Tuning a nanobody against a bacterial aspartic protease

The target was a clan AA aspartic protease from a Candidatus Melainabacteria bacterium: MVAYSEEGSASLTEREKQNRSVRGRIDESGKVLLPIILVASDGLEIEVEALINLQFGGAMVIPEDLTSPLGWRCLGARRVQAGSEVVRMNHYIGMMSLGGELKNVVVLGGAKTHPVLGQRLMSGRKLTVDFQNGIVILE

The starting binder was a 116-residue nanobody: QVQLVESGGGLVRTGGSLRLSCAASGSGVRILMTKWYRQAPGLQREWIATIYINGKVEYASSVEGRFTGSRENEETVYLYLNNLEPEDTAVYYCEVTLVRTLDDYWGQGTQVTVSS

A model of the two together, with the target as the first chain:
């Protein structure tokens, strides 16, 4: 539970920081993974591991296969810069929980296996990745 | 460790029915989706159905109306094969994607043979 404050996250108590923190992992291929909960339109909650990709400026990309069980409505396709190419990706307004905080997010379709979390979801938070000890924490 | 077991194949006459089963076992196993495929000798593997955790099922046009998928529980799905024809003879495979890790597992395949 986060107390409402004009100082924002800098005023959070240590207990509130622990309650919102998320512990992830580094897999054997070096991917940095963070557990999230995707919330379907009918309220079904699906826990999945998501890949952190700090080169992606948006919020989230999901595999198209996940859109069916989530019931998220396609709002059309948009053109997205992917490296040197422009690709067309379906977009959605999805719902997810990260560290217990439920939020609506803009979602693009087209990830390969894992949902991908981008810079927008990391903004204002501290991401710690320790490859030596296999530690991933988002606070 | 996750293990995936397919079962329910066999020999049936034209017009017969079979129930295929795809079961995952292991600690904390929860199936997000199961994709069924089949492959007849000399042909390419064909997707036939996807069964999702929410009970929704999608079918290839080649089997819609004759095959029915259902989710039994968090670890097991079924594919009911009805009104079978010799053209349905194939090895049937399931591919299971698990919740949380999104790891994919394939079964060994189960033979379905439809005699005239």
């Amino acid at each position: 539970m986060v107390a409402y404050s004009e100082e924002g996250s800098a005023s959070l108590t240590e207990r509130e920081k622990q309650n919102r923190s998320v512990r992830g992992r580094i897999d054997e291929s070096g991917k940095v993974l963070l557990p999230i909960i995707l919330v379907a339109s009918d309220g079904l909650e699906i826990e999945v591991e998501a890949l952190i990709n700090l080169q992606f400026g948006g919020a989230m990309v999901i595999p198209e296969d996940l859109t069916s069980p989530l019931g998220w409505r396609c709002l059309g396709a948009r053109r997205v810069q992917a490296g040197s190419e422009v690709v067309r990706m379906n977009h959605y307004i999805g719902m997810m929980s990260l560290g217990g905080e439920l939020k609506n997010v803009v979602v693009l379709g087209g990830a390969k296996t894992h949902p991908v979390l981008g810079q927008r979801l990391m903004s204002g938070r501290k991401l710690t990745v320790d490859f030596q000890n296999g530690i991933v924490i988002l606070e | 460790q996750v293990q995936l077991v397919e079962s329910g194949g066999g020999l049936v006459r034209t017009g017969g029915s079979l129930r295929l089963s795809c079961a995952a076992s292991g600690s904390g196993v929860r199936i997000l989706m199961t994709k069924w495929y089949r492959q007849a000798p000399g042909l390419q593997r064909e997707w036939i159905a996807t069964i999702y955790i929410n009970g929704k099922v999608e079918y290839a046009s080649s089997v819609e109306g004759r095959f029915t998928g259902s989710r039994e529980n968090e670890e097991t799905v079924y594919l009911y094969l009805n009104n079978l024809e010799p053209e349905d003879t194939a090895v049937y495979y399931c591919e299971v994607t698990l919740v949380r890790t999104l790891d994919d597992y394939w079964g060994q395949g189960t033979q379905v043979t439809v005699s005239s």

All structures and outcomes here came from computation, and none from experiment. Numbering is sequential along each chain rather than by an antibody scheme.

Let's begin with the site. The target offered a strand from L44 to E49, a nearby helix bearing D65, L66, S68 and P69, and a loop with H114 and P115. Each mutant was made from the best design so far, the reference, and compared with it.

The first mutant changed Y to R at position 52 and T to N at position 101. In CDR2, Y52 had rested against target S68 and P69, while T101 in CDR3 had a backbone hydrogen bond to target H114. From what the model said, the pair likely diminished binding greatly. No reliable pose emerged, so there were no new contacts to inspect. Aromatic rings sit well against proline, and arginine may have been a poor substitute, though either mutation could have been responsible.

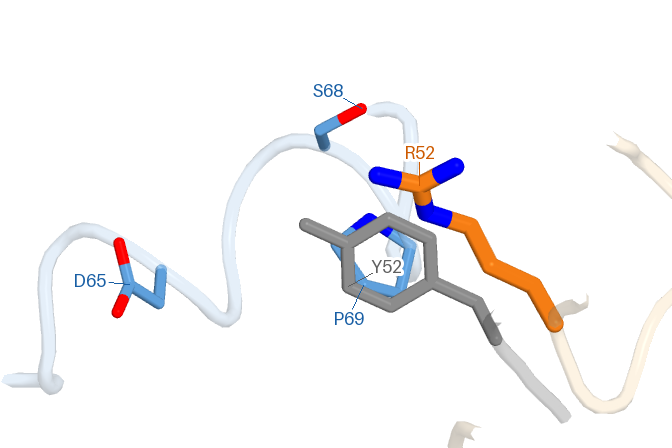
Y to R at position 52 beside target D65, S68 and P69, with the old side chain gray, the new one orange and target residues blue. Throughout, dashed lines are the polar contacts of just the one model drawn; the text goes by what most predictions agree on, which may be fewer bonds.

Next came K to N at position 35 and L to Y at position 102. K35 in CDR1 had formed a salt bridge with target D65, and L102 in CDR3 had touched target V48 and H114. The predicted outcome was a steep decline in binding, with no dependable placement. Asparagine cannot supply the charge, and tyrosine may have been too bulky.

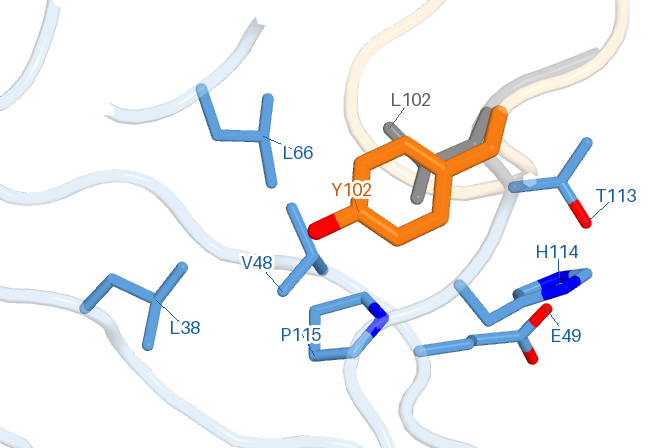
L to Y at position 102, laid onto the reference pose near target V48, L66 and H114.

Then I became L at position 53, a CDR2 residue that had only grazed target L44, I46 and P69. Versus the reference, this mutant was predicted to bind far worse, and its position was uncertain. Such light contacts don't explain the loss, although isoleucine's branching close to the backbone may have helped shape the loop.

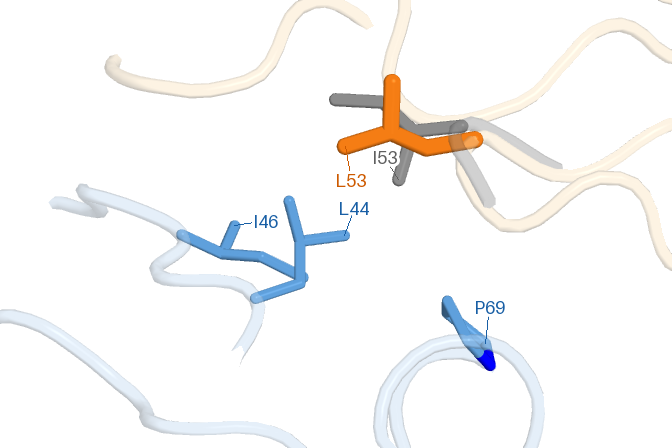
I to L at position 53, with target L44, I46 and P69.

The following mutant changed L to I at both positions 32 and 102. L32 in CDR1 had leaned on target I46 and L66, and L102 on target V48 and H114. This was likely a major setback, and it gave no trustworthy complex. Because the two amino acids are isomers, shape seems to have mattered at one position or both.

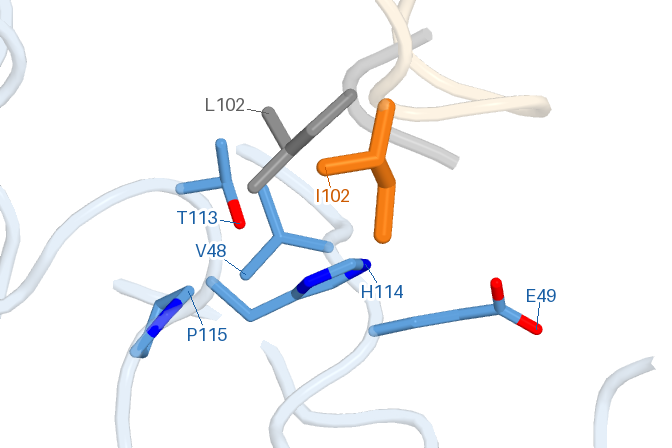
L to I at position 102, superimposed on the reference pose near target V48, H114 and P115.

Now consider N to R at position 54 with V to L at position 99. N54 in CDR2 had touched target P69 and hydrogen-bonded to its backbone, while V99 in CDR3 lay against target I46 and E47. This variant was expected to bind much less tightly than the reference and could not be placed reliably. Both side chains grew, so crowding or a lost hydrogen bond could have contributed.

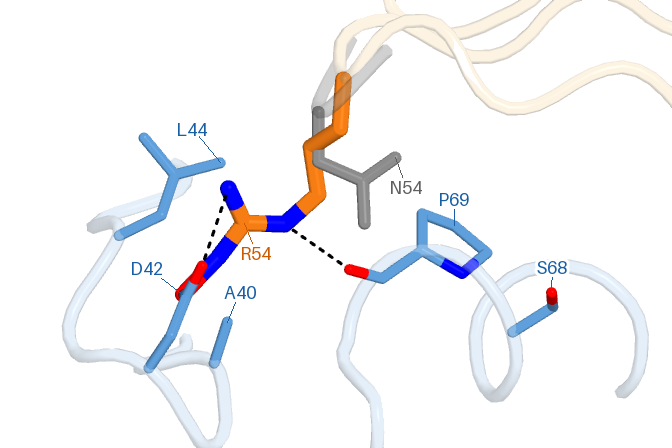
N to R at position 54, with target D42, L44, S68 and P69.

The next pair was L to V at position 32 and R to G at position 100. L32 had contacted target I46 and L66. R100 in CDR3 had rested on target E47 and made backbone-to-backbone hydrogen bonds with E47 and E49. According to the model, the pair likely enhanced binding, and it became the reference.

V32 only brushed its old partners, but G100 kept the backbone bonds, which evidently needed no arginine side chain. Binder L102 also traded contact with target H114 for P115. Smaller residues may have let CDR3 settle differently against the strand, though neither mutation can take the credit alone.

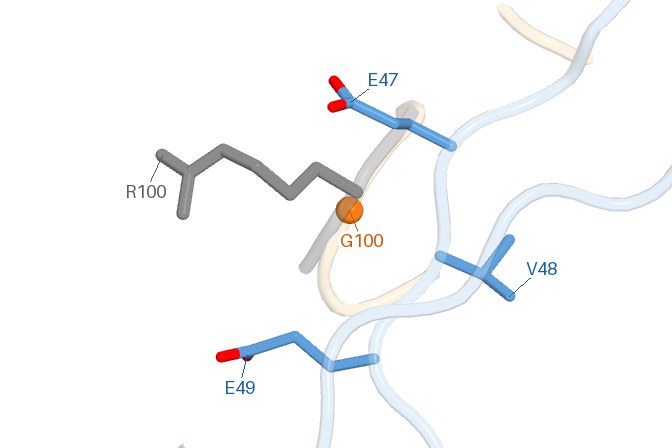
R to G at position 100, alongside target E47, V48 and E49.

On that background, K became L at position 35. The lysine had paired with target D65 but also sat near the like charge of target K112. The computed result was a sharp drop in binding, without a settled pose. Any relief from repulsion was probably outweighed by losing the salt bridge and leaving an acidic group facing a hydrocarbon.

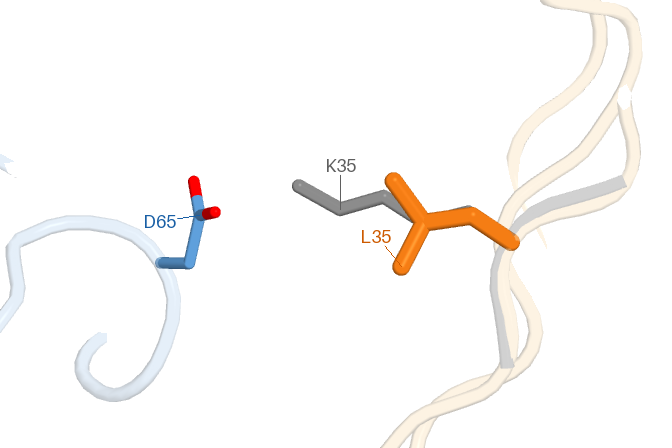
K to L at position 35, laid onto the reference pose beside target D65.

Another single mutation took Y to K at position 52, where the ring had met target S68 and P69. Compared with the reference, predicted binding was far worse, and the placement was unreliable. As with the earlier arginine, a flexible, charged chain probably could not replace a flat surface against proline.

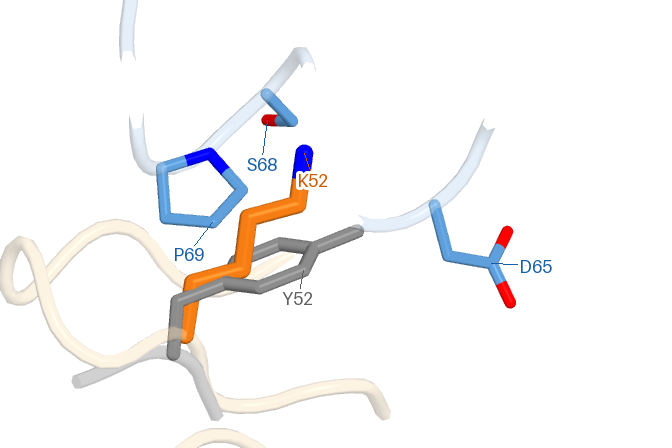
Y to K at position 52, overlaid on the reference pose with target D65, S68 and P69.

Then came G to V at position 100 and L to F at position 102. G100 had bonded to the backbone of target E47 and E49, while L102 by now nestled among target V48, P63, L66 and P115. The pair was likely a large step backward, yielding no credible pose. Phenylalanine may have overfilled that hydrophobic patch, or valine may have restricted the loop's backbone.

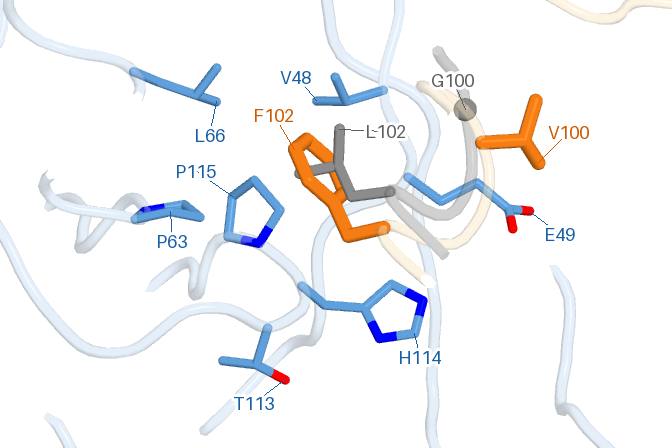
G to V at position 100 and L to F at position 102, with target V48, E49, P63, L66 and P115.

The next mutant combined N to S at position 54 with G to L at position 100. Both old residues had hydrogen-bonded to the target's backbone, N54 at P69 and G100 at E47 and E49. It was modelled as binding much less tightly than the reference, with no clear docking position. Serine may have been too short to reach, or leucine may have unsettled the strand pairing.

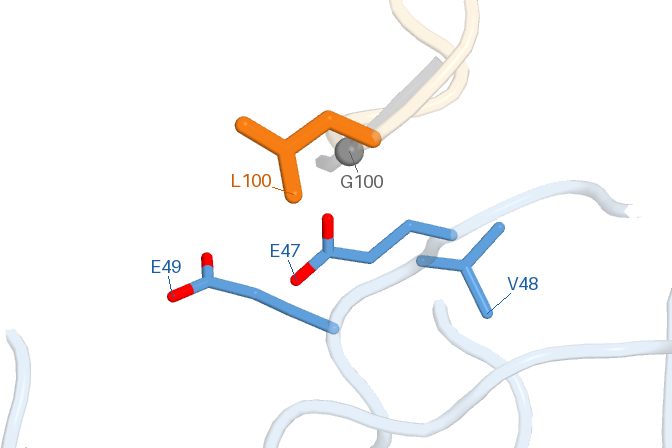
G to L at position 100, beside target E47, V48 and E49.

After that, R became S at position 30 and G became R at position 100. R30 in CDR1 had hydrogen-bonded to the backbone of target E45, and G100 had paired with the same strand. The model suggested greatly diminished binding and offered no firm pose. Arginine at 100 had been workable in the starting design, which casts suspicion on losing R30, but position 32 had changed since then, so the cause stayed open.

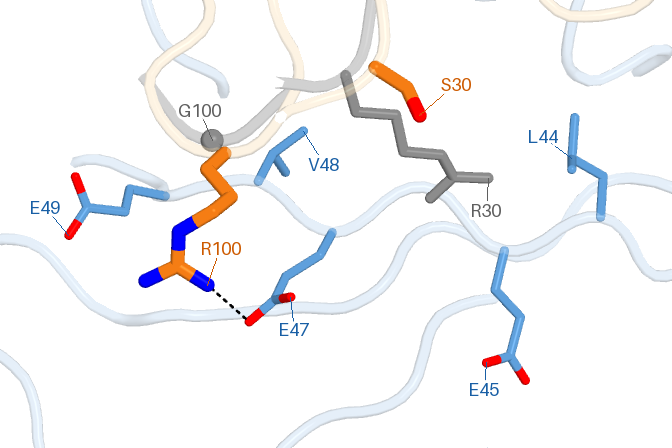
R to S at position 30 and G to R at position 100, with target E45, E47 and E49.

Next, N went to G at position 54, removing the side chain that had touched and hydrogen-bonded to target P69. The predicted outcome was a large decline in binding, and the complex was poorly defined. This mutation stood alone, suggesting that the asparagine's hold on P69 mattered, although glycine may also have loosened the loop.

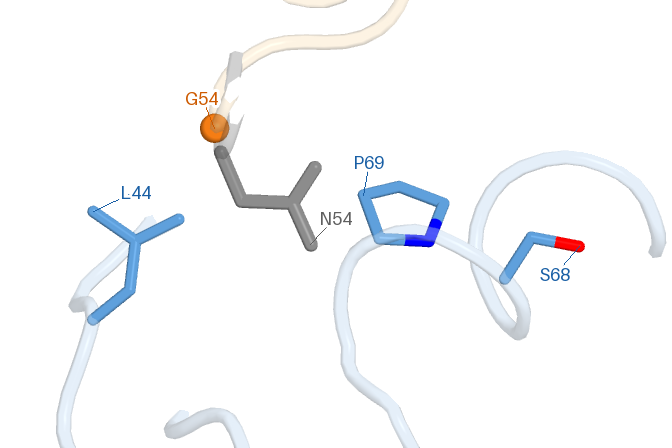
N to G at position 54, with target L44, S68 and P69.

Then D became S at position 104, a CDR3 residue with no lasting target contact. Against the reference, this mutant was predicted to bind better, and it was carried forward. S104 made no consistent contact either. Elsewhere, binder E58 gained a hydrogen bond to target S68, and binder L102 lost contact with target L66. Those shifts don't clearly explain the gain. Perhaps shedding a negative charge suited this acidic site.

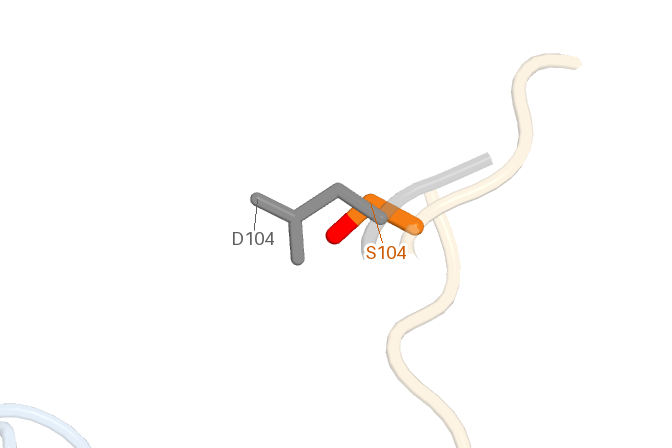
D to S at position 104, with no target residue close enough to be drawn.

The following mutant changed Y to F at position 52 and V to A at position 99. Y52 had lain against target S68 and P69, and V99 against target E47. This was likely an improvement, and it became the reference.

F52 kept the contact with P69, while A99 only skimmed E47. Binder L102 picked up contacts with target P63 and L66, and binder E58 lost its bond to target S68. The tyrosine hydroxyl thus seemed dispensable, and the smaller alanine may have helped L102 settle, although the two effects were not separated.

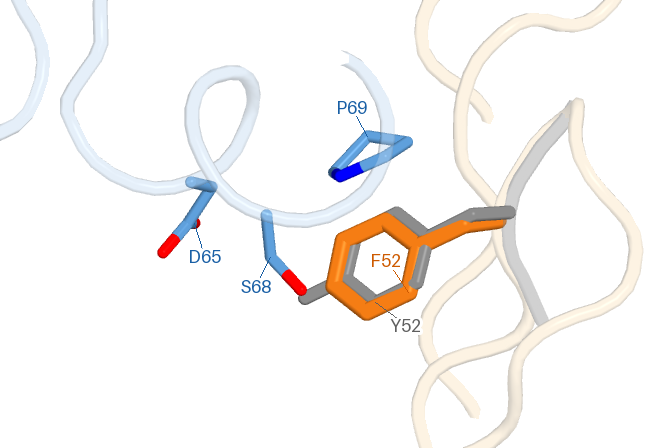
Y to F at position 52, beside target D65, S68 and P69.

Now take I to V at position 53 with E to A at position 58, both in CDR2. I53 had been resting on target L44, and E58 had only brushed target S68. This variant was expected to bind far less tightly than the reference and lacked a convincing pose. Given the earlier leucine result, position 53 may have needed isoleucine's exact shape, but a role for E58 could not be excluded.

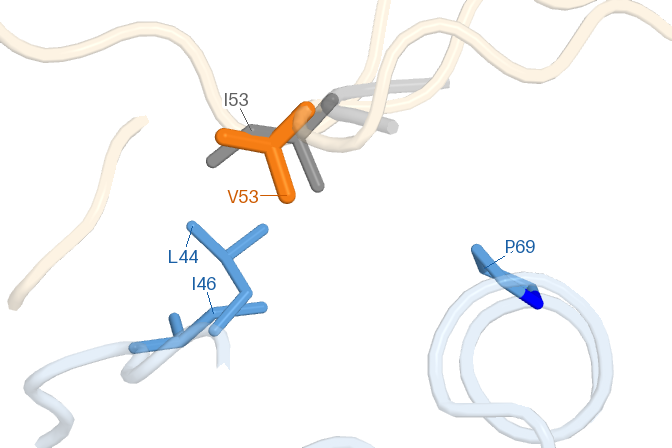
I to V at position 53, with target L44, I46 and P69.

The best design overall therefore carried V32, F52, A99, G100 and S104. It was predicted to be far better than the start, with moderate confidence in its modelled interface. Here is its sequence: QVQLVESGGGLVRTGGSLRLSCAASGSGVRIVMTKWYRQAPGLQREWIATIFINGKVEYASSVEGRFTGSRENEETVYLYLNNLEPEDTAVYYCEVTLAGTLDSYWGQGTQVTVSS

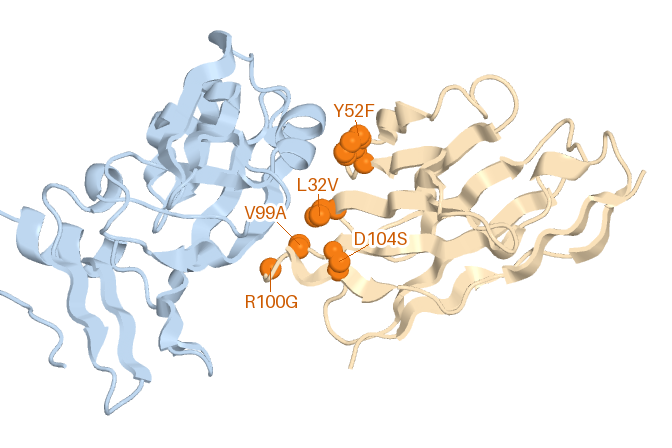
The whole final complex, with the target pale blue, the binder pale orange and the side chains that differ from the start as orange spheres.

So what did this target want? Along its strand, the predictions favored backbone recognition, with binder G100 pairing with target E47 and E49 and binder R30 reaching target E45. They favored leucine at binder position 102, against target V48, P63, L66 and P115. At the helix, they favored positively charged K35 and neighboring M33 against target D65, with an aromatic ring at binder position 52 and asparagine at 54 against target P69. Binder I53 met target L44, and binder K56 hydrogen-bonded to target S68.

The predictions also favored smaller residues at binder positions 32, 99 and 100, though only in paired mutations, and serine over aspartate at 104. They argued against removing the charge at 35, putting a positive charge at 52, reshaping I53 or replacing N54. Every mutant that replaced L102 or gave G100 a side chain also fared badly, although each carried a second mutation.